# Shaping a nanobody against a Nudix hydrolase

The starting design is a 118-residue nanobody set against a Nudix hydrolase domain-containing protein from Cytophagales. No assay stands behind what follows: every structure and outcome is a computed prediction.

Target sequence: MPSSNASVSDPLLQAYAGIARVRVCGLLVQDGTLLLTAHRGLLPRQLSFWSPPGGGWQFGETLQQCLAREFEEETGLAVTVGRFLHLHEFKGPGLQALELFFEVQPTQAGSTPRLGHDPEHGPEAQLLTELAFLTPRQLGQLLPTQVHPVLRDIISTDDVFIPQVRFQ

Starting nanobody: QVQLVQSGGGLVQAGGSLRLSCAASVRNFVINSMGWYRQAPGKQRELVADIVSETLGDYADSGKGRFTISRDNAKNTVYLQMNRLKPEDTAVYYCHARLAGGSREDAWGQGTQVTVSS

Co-folded model of the target and the binder:
Amino acid sequence: MPSSNASVSDPLLQAYAGIARVRVCGLLVQDGTLLLTAHRGLLPRQLSFWSPPGGGWQFGETLQQCLAREFEEETGLAVTVGRFLHLHEFKGPGLQALELFFEVQPTQAGSTPRLGHDPEHGPEAQLLTELAFLTPRQLGQLLPTQVHPVLRDIISTDDVFIPQVRFQ
Amino acid sequence: QVQLVQSGGGLVQAGGSLRLSCAASVRNFVINSMGWYRQAPGKQRELVADIVSETLGDYADSGKGRFTISRDNAKNTVYLQMNRLKPEDTAVYYCHARLAGGSREDAWGQGTQVTVSS
Repeated sequence: MPSSNASVSDPLLQAYAGIARVRVCGLLVQDGTLLLTAHRGLLPRQLSFWSPPGGGWQFGETLQQCLAREFEEETGLAVTVGRFLHLHEFKGPGLQALELFFEVQPTQAGSTPRLGHDPEHGPEAQLLTELAFLTPRQLGQLLPTQVHPVLRDIISTDDVFIPQVRFQ
Repeated sequence: QVQLVQSGGGLVQAGGSLRLSCAASVRNFVINSMGWYRQAPGKQRELVADIVSETLGDYADSGKGRFTISRDNAKNTVYLQMNRLKPEDTAVYYCHARLAGGSREDAWGQGTQVTVSS
């Protein structure tokens, strides 16, 4: 998965260089749309990358705890974690991860999301720039390099509930 | 609470251009989409254009190729550039916003008249 925000000076790339990670991501479907985050590139004209909210698994927490924590940090939503759906191997420039995707739902119906921030960066260096519910048609307007592979070629949000395993 | 304040509009000759603006005043909410609807006398309100993010615009057939929607997320402002206007574009134009989360929470602007004379 390409990261349009990757650069030689990217602090996240420096922090994770040479370290394989486990990442946990949540698929929240509402009324035929998916809640997704966008991360920007650091260079001018680098396109944003859209993906499900999530983050790196930390020592001392379960996968479910990790997903709830990361989802709330990025979206402001407290979520319950449901079924496991997808296993993806990700390998990109300087980043390597095994990604686990779970269905999630807001703990409280009608909760209002908010755009979070990357706790490792100040306001001018924030890579998380957008939070939105997107339809499959809107995802289809993006270049393949702008969309996480788990979301490519879906025609309905129901497609994300067909379990998949993808290795490089 | 979301308030939408529209500007732009007015009278223009056929073939001319107008730019509509709409600024949203929000606290503690994410605006998922912003857009424009219009209503001509005796007709139902219809979508003109809608946009999610700064780049994911969608257009009704009536304005496709002539109208361009854009959005500045930092200012919570949406714009509609209308070129090559025709008398049938005459209508009251309403700014619209949909908040994230409660999928049925919509906000509407006060409306602005666009009149295209032949």

Numbering runs sequentially along each chain rather than by an antibody scheme, and every swap is in the binder.

In the binder's CDR1, Phe29 and Val30 rest against target Thr112 and Arg114, while Asn32 hydrogen-bonds to the backbone of target Phe133. In CDR2, Val52 and Leu56 meet target Leu134, and Asp58 forms a salt bridge with target Arg137. Binder Ser53 and framework Asn73 hydrogen-bond to target Glu130. CDR3 contributes Ala100, against target Pro113 and Phe133.

## Gly57 to Thr, Ala100 to Leu, Gly102 to Leu

What comes of enlarging three small residues in CDR2 and CDR3? Computed binding goes up, making this mutant the running best.

Gly102 only grazed the target, whereas Leu102 lies against target Leu77, Pro106, Ala109 and Ser111 and makes a backbone hydrogen bond to Gln30. Leu100 adds target Leu131 to alanine's contacts, and Thr57 remains peripheral. The pose shifts, and binder Phe29 and Val30 lose their hold. Burying more nonpolar surface probably helps, though no swap is tested alone.

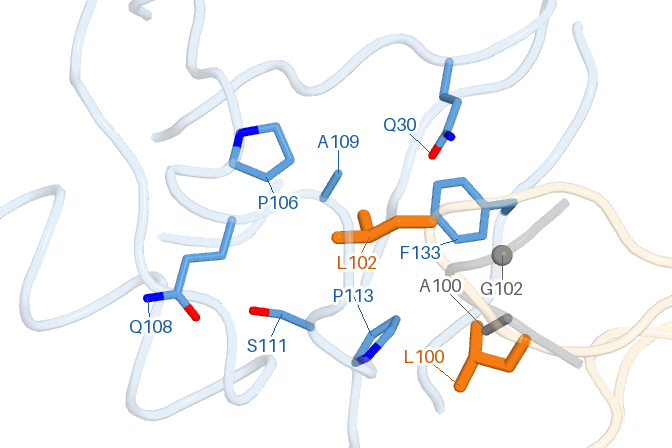
Gly102 to Leu and Ala100 to Leu near target Gln30, Pro106, Pro113 and Phe133, with old side chains gray, new ones orange and target residues blue. These views use one predicted model apiece and draw its polar contacts as dashes; the description keeps to bonds found in a majority of the models.

## Asp50 to Ala, Leu100 to Trp, Gly101 to Arg

How does a bulkier CDR3 fare alongside a trimmed CDR2 residue? The calculation strongly disfavors it.

No reliable pose emerges, so the new contacts are unknown. Tryptophan and arginine may crowd the space by target Pro113 and Phe133 that leucine and glycine occupied.

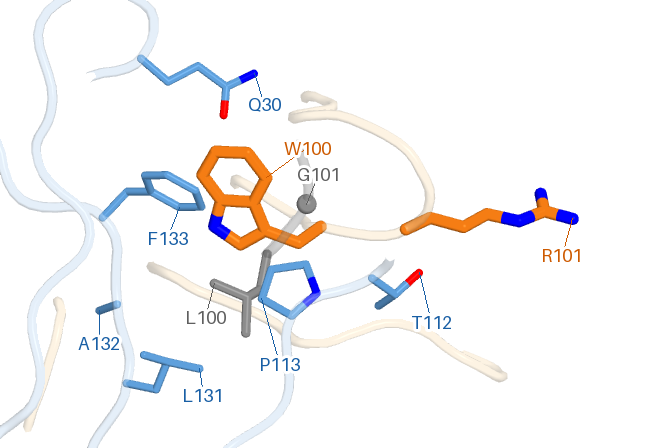
Leu100 to Trp and Gly101 to Arg, overlaid on the earlier pose near target Pro113, Leu131 and Phe133.

## Thr57 to Pro, Leu102 to Gly, Arg104 to Lys

What if CDR2 takes a proline while CDR3 gets two shorter residues? Computed binding falls sharply.

Pro57 gains a backbone hydrogen bond to target Gln141. However, Gly102 gives up leucine's packing and its bond to target Gln30, and Lys104 drops the salt bridge that arginine made with target Asp31. The CDR3 losses plausibly outweigh the gain.

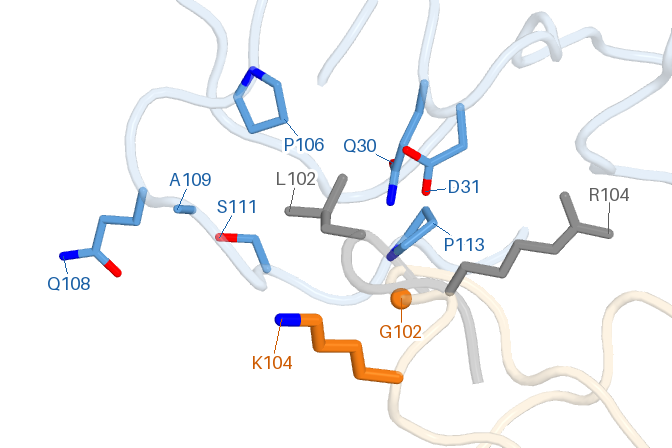
Leu102 to Gly and Arg104 to Lys near target Gln30, Asp31 and Pro106.

## Leu56 to Tyr, Asp58 to Gln, Gly101 to Tyr

Do two tyrosines and a neutral residue at 58 suit the site? This mutant is heavily disfavored by the calculation.

The model cannot place it with confidence. Leu56 sat among target Leu134, Gln138, Gln141 and Leu142, where a ring may not fit, and glutamine lacks the charge that paired with target Arg137.

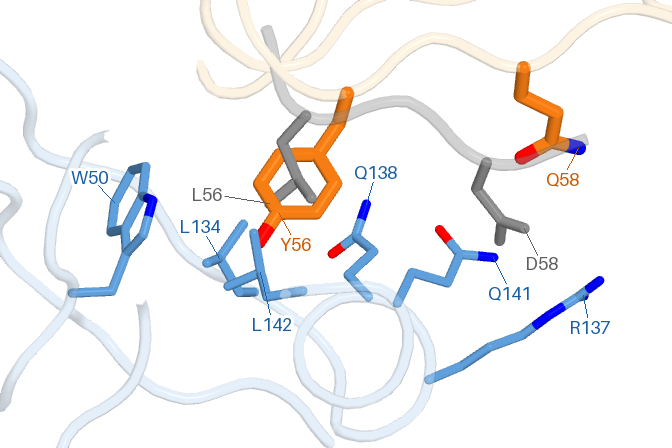
Leu56 to Tyr and Asp58 to Gln near target Leu134, Arg137 and Leu142.

## Asn32 to His, Leu56 to Phe, Arg104 to Asp

What about rings in CDR1 and CDR2, with a charge reversal in CDR3? Computed binding goes far down.

With the pose uncertain, the cause is open. Histidine may disturb asparagine's bond to the target's Phe133 backbone, phenylalanine may be too broad, and aspartate could repel target Asp31.

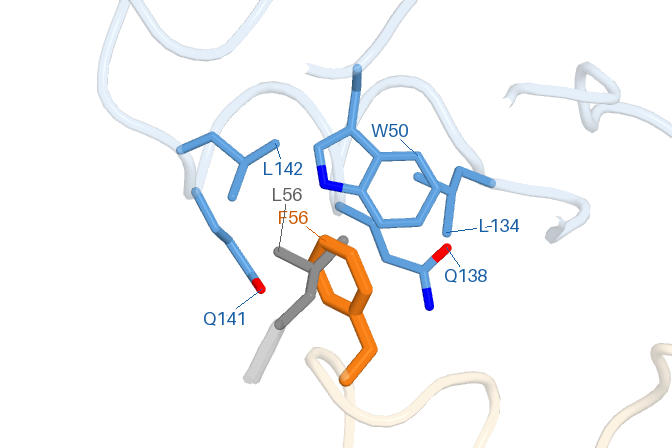
Leu56 to Phe near target Leu134, Gln138 and Leu142.

## Leu56 to Val, Leu100 to Ile

Do two conservative hydrophobic swaps matter? They do, with a steep drop in computed binding.

Val56 picks up target Trp50 but loses Gln141 and Leu142. Ile100 no longer reaches target Leu131, and binder Leu102 slips off target Leu77. Isoleucine branches closer to the backbone than leucine, which may alter how CDR3 sits, but the two swaps cannot be separated here.

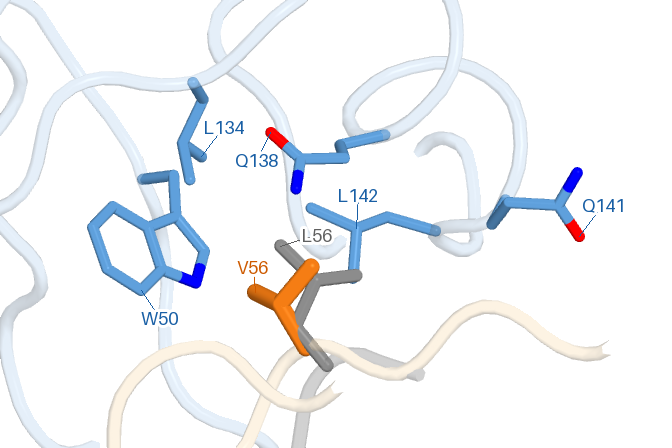
Leu56 to Val near target Trp50, Leu134 and Leu142.

## Leu56 to Ile, Leu102 to Gly

How does isoleucine in CDR2 pair with glycine in CDR3? The calculation disfavors the pair by a wide margin.

Ile56 keeps most of leucine's neighbors, trading target Gln141 for Trp50. Gly102 merely skims the surface that leucine covered. Both mutants that remove Leu102 so far fare badly, which points toward that loss.

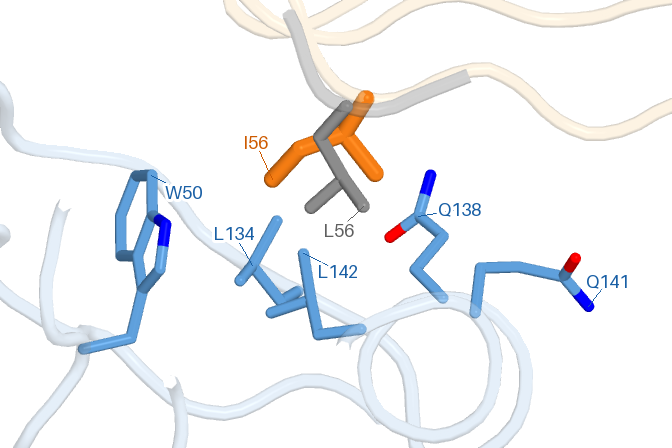
Leu56 to Ile near target Trp50, Leu134 and Gln141.

## Asn28 to Leu, Gly101 to Thr

What do leucine in CDR1 and threonine in CDR3 bring? Computed binding rises, and this mutant becomes the running best.

Position 28 makes no lasting contact either way, and Thr101, like glycine, only brushes target Pro113 and Phe133. Binder Leu102 gains target Pro113, while binder Ser53 loses its bond to target Glu130. These contacts do not clearly explain the gain, though threonine may stiffen the loop.

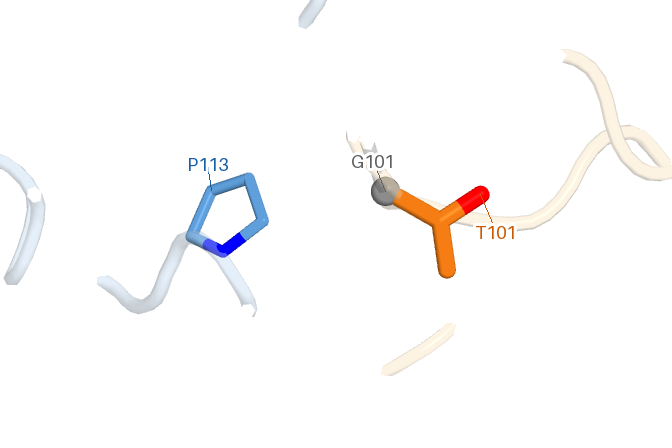
Gly101 to Thr beside target Pro113.

## Val30 to Ser, Leu56 to Ile, Arg104 to Gly

What happens with one swap in each CDR? Computed binding holds about level, and the running best stands.

Position 30 stays off the interface. Ile56 meets target Trp50, Leu134, Gln138 and Leu142, just as leucine now does. Gly104 forfeits the salt bridge to target Asp31, and binder Leu102 loses target Ser111, but binder Ser53 regains its bond to target Glu130. The bridge therefore looks dispensable, at least in this combination.

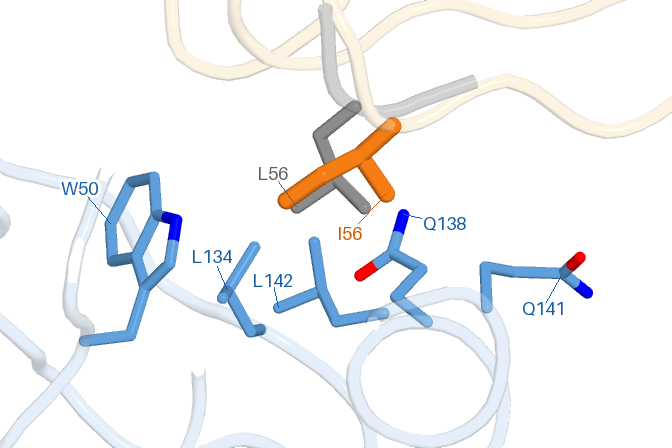
Leu56 to Ile near target Trp50, Gln138 and Leu142.

## Phe29 to Ser, Leu56 to Val, Asp106 to Glu

How does valine at 56 fare with swaps in CDR1 and CDR3? The calculation favors this mutant, which takes over as the running best.

Binder positions 29 and 106 make no consistent contact before or after. Val56 loses target Leu134 but keeps Trp50, Gln138 and Leu142. Binder Val52 gains target Gln138, and binder Ser53 and the Glu54 backbone hydrogen-bond to target Glu130, although binder Leu102 leaves target Pro113. CDR2 may be seating more closely. Valine also appeared in a disfavored mutant, so its effect seems to depend on its company.

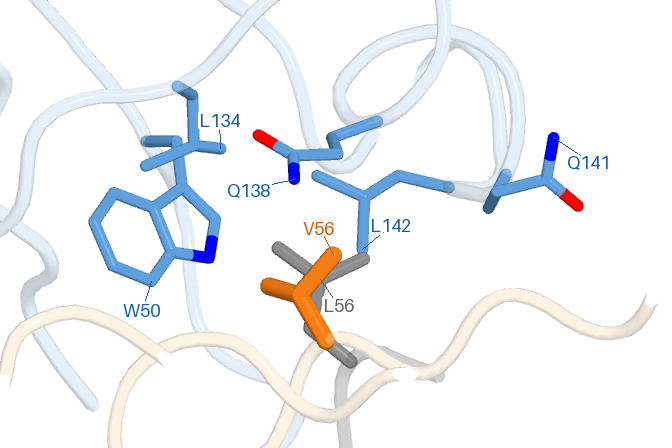
Leu56 to Val near target Trp50, Gln138 and Leu142.

## Ser53 to Asn, Arg104 to Lys

Are two like-for-like polar swaps interchangeable with the originals? No, computed binding drops a long way.

Asn53 still bonds to target Glu130, but binder Glu54 loses that partner and binder Val52 loses target Gln138. Lys104 only grazes target Asp31. Since an earlier mutant tolerated losing that salt bridge, asparagine displacing CDR2 seems the likelier cause.

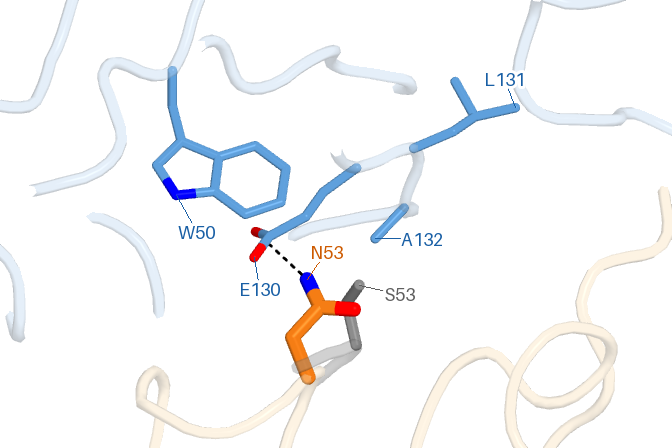
Ser53 to Asn near target Trp50 and Glu130.

## Ser53 to Asp, Thr57 to Val, Leu102 to Tyr

What follows from an acid and a valine in CDR2, plus a ring in CDR3? The calculation goes strongly against them.

No dependable pose is found. Aspartate would put a negative charge beside target Glu130, serine's partner, and tyrosine may overfill leucine's place by target Pro106 and Ala109. Thr57 had little contact to lose.

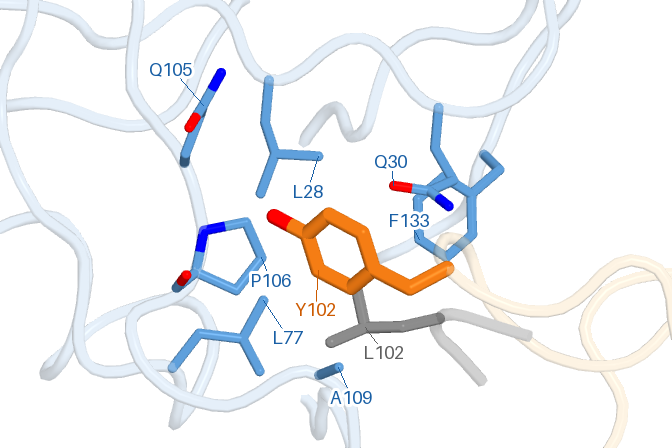
Leu102 to Tyr, overlaid on the earlier pose near target Gln30, Leu77 and Pro106.

## Asn32 to Glu, Asp50 to Asn, Glu54 to Pro

How does the interface respond to rearranged charges in CDR1 and CDR2? Computed binding declines steeply.

Glu32 keeps the bond to the target's Phe133 backbone but loses Ala132. Asn50 drops the hydrogen bond that Asp50 now makes to target Gln138. Pro54, having no backbone NH to donate, loses target Glu130. The damage may be cumulative.

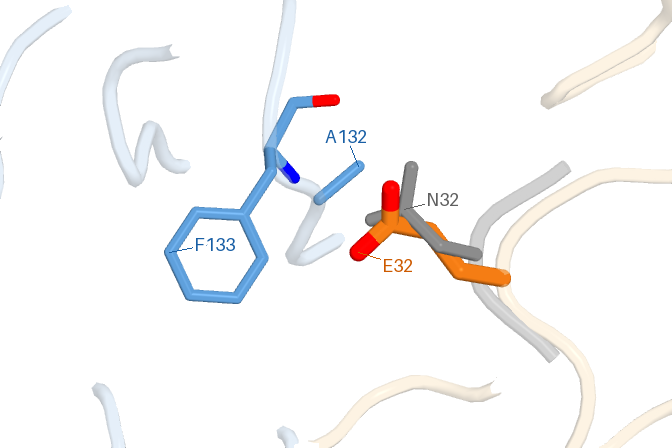
Asn32 to Glu beside target Ala132 and Phe133.

## Asp50 to Thr, Ser53 to Arg, Asp58 to Ser

What if CDR2 sheds two acids and gains a base? Computed binding goes down.

Despite its positive charge, Arg53 leaves target Glu130, bonding instead to the Leu131 backbone and resting on Ala132. Thr50 loses target Gln138, and Ser58 keeps target Gln141 but not the Arg137 salt bridge. The new bond apparently cannot repay these losses.

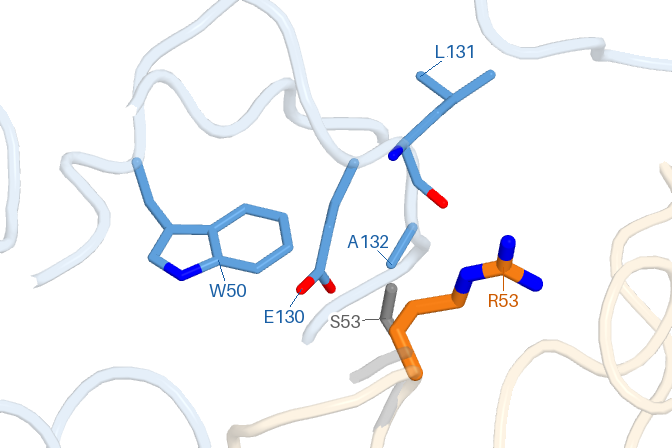
Ser53 to Arg near target Glu130, Leu131 and Ala132.

## Asn32 to Gln, Val56 to Tyr, Tyr59 to Arg

Does the site suit a longer amide in CDR1, with tyrosine and arginine in CDR2? The calculation strongly disfavors this mutant.

Its placement is unresolved, as with every mutant carrying a ring at 56. Glutamine may also overshoot asparagine's bond to target Phe133, and arginine could repel target Arg137, which Tyr59 lightly touched.

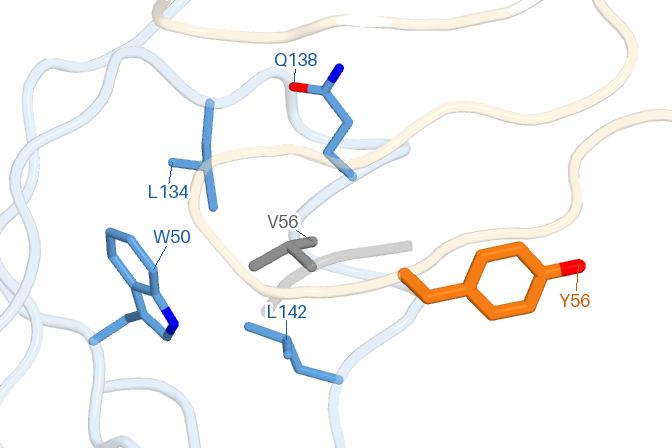
Val56 to Tyr, overlaid on the earlier pose near target Trp50, Leu134 and Leu142.

## The resulting design

The overall best is the mutant that introduced Ser29, Val56 and Glu106, and it also carries Leu28, Thr57, Leu100, Thr101 and Leu102. Its computed binding is far above the start's, and its interface is confidently predicted.

Final sequence: QVQLVQSGGGLVQAGGSLRLSCAASVRLSVINSMGWYRQAPGKQRELVADIVSETVTDYADSGKGRFTISRDNAKNTVYLQMNRLKPEDTAVYYCHARLLTLSREEAWGQGTQVTVSS

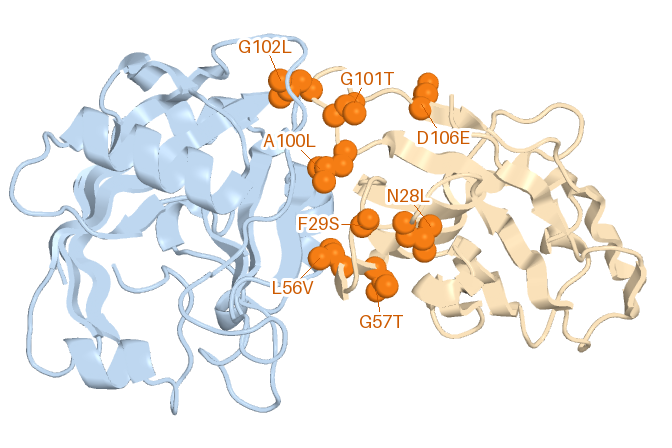
The final complex, with the target pale blue, the binder pale orange and side chains that differ from the start as orange spheres.

## What this target wants

The predictions favor leucines in CDR3: Leu100 against target Pro113 and Phe133, and Leu102 against target Pro106, Ala109 and Ser111, with its backbone bonded to Gln30. In CDR1, they favor keeping Asn32 at the edge of the target strand carrying Phe133.

In CDR2, they favor a small hydroxyl side chain at 53, with Ser53, the Glu54 backbone and Thr55 all bonding to target Glu130. Position 56 suits a compact aliphatic residue beside target Trp50 and Leu142. Asp50 and Asp58 supply acidic partners for target Gln138 and Arg137. Binder Arg104 pairs with target Asp31 but appears less essential.

Because swaps always came in groups, the cautions are inferences. The predictions argue against aromatic rings at 56 and 100 to 102, glycine at 102, proline at 54, and larger or charged replacements at 32 and 53.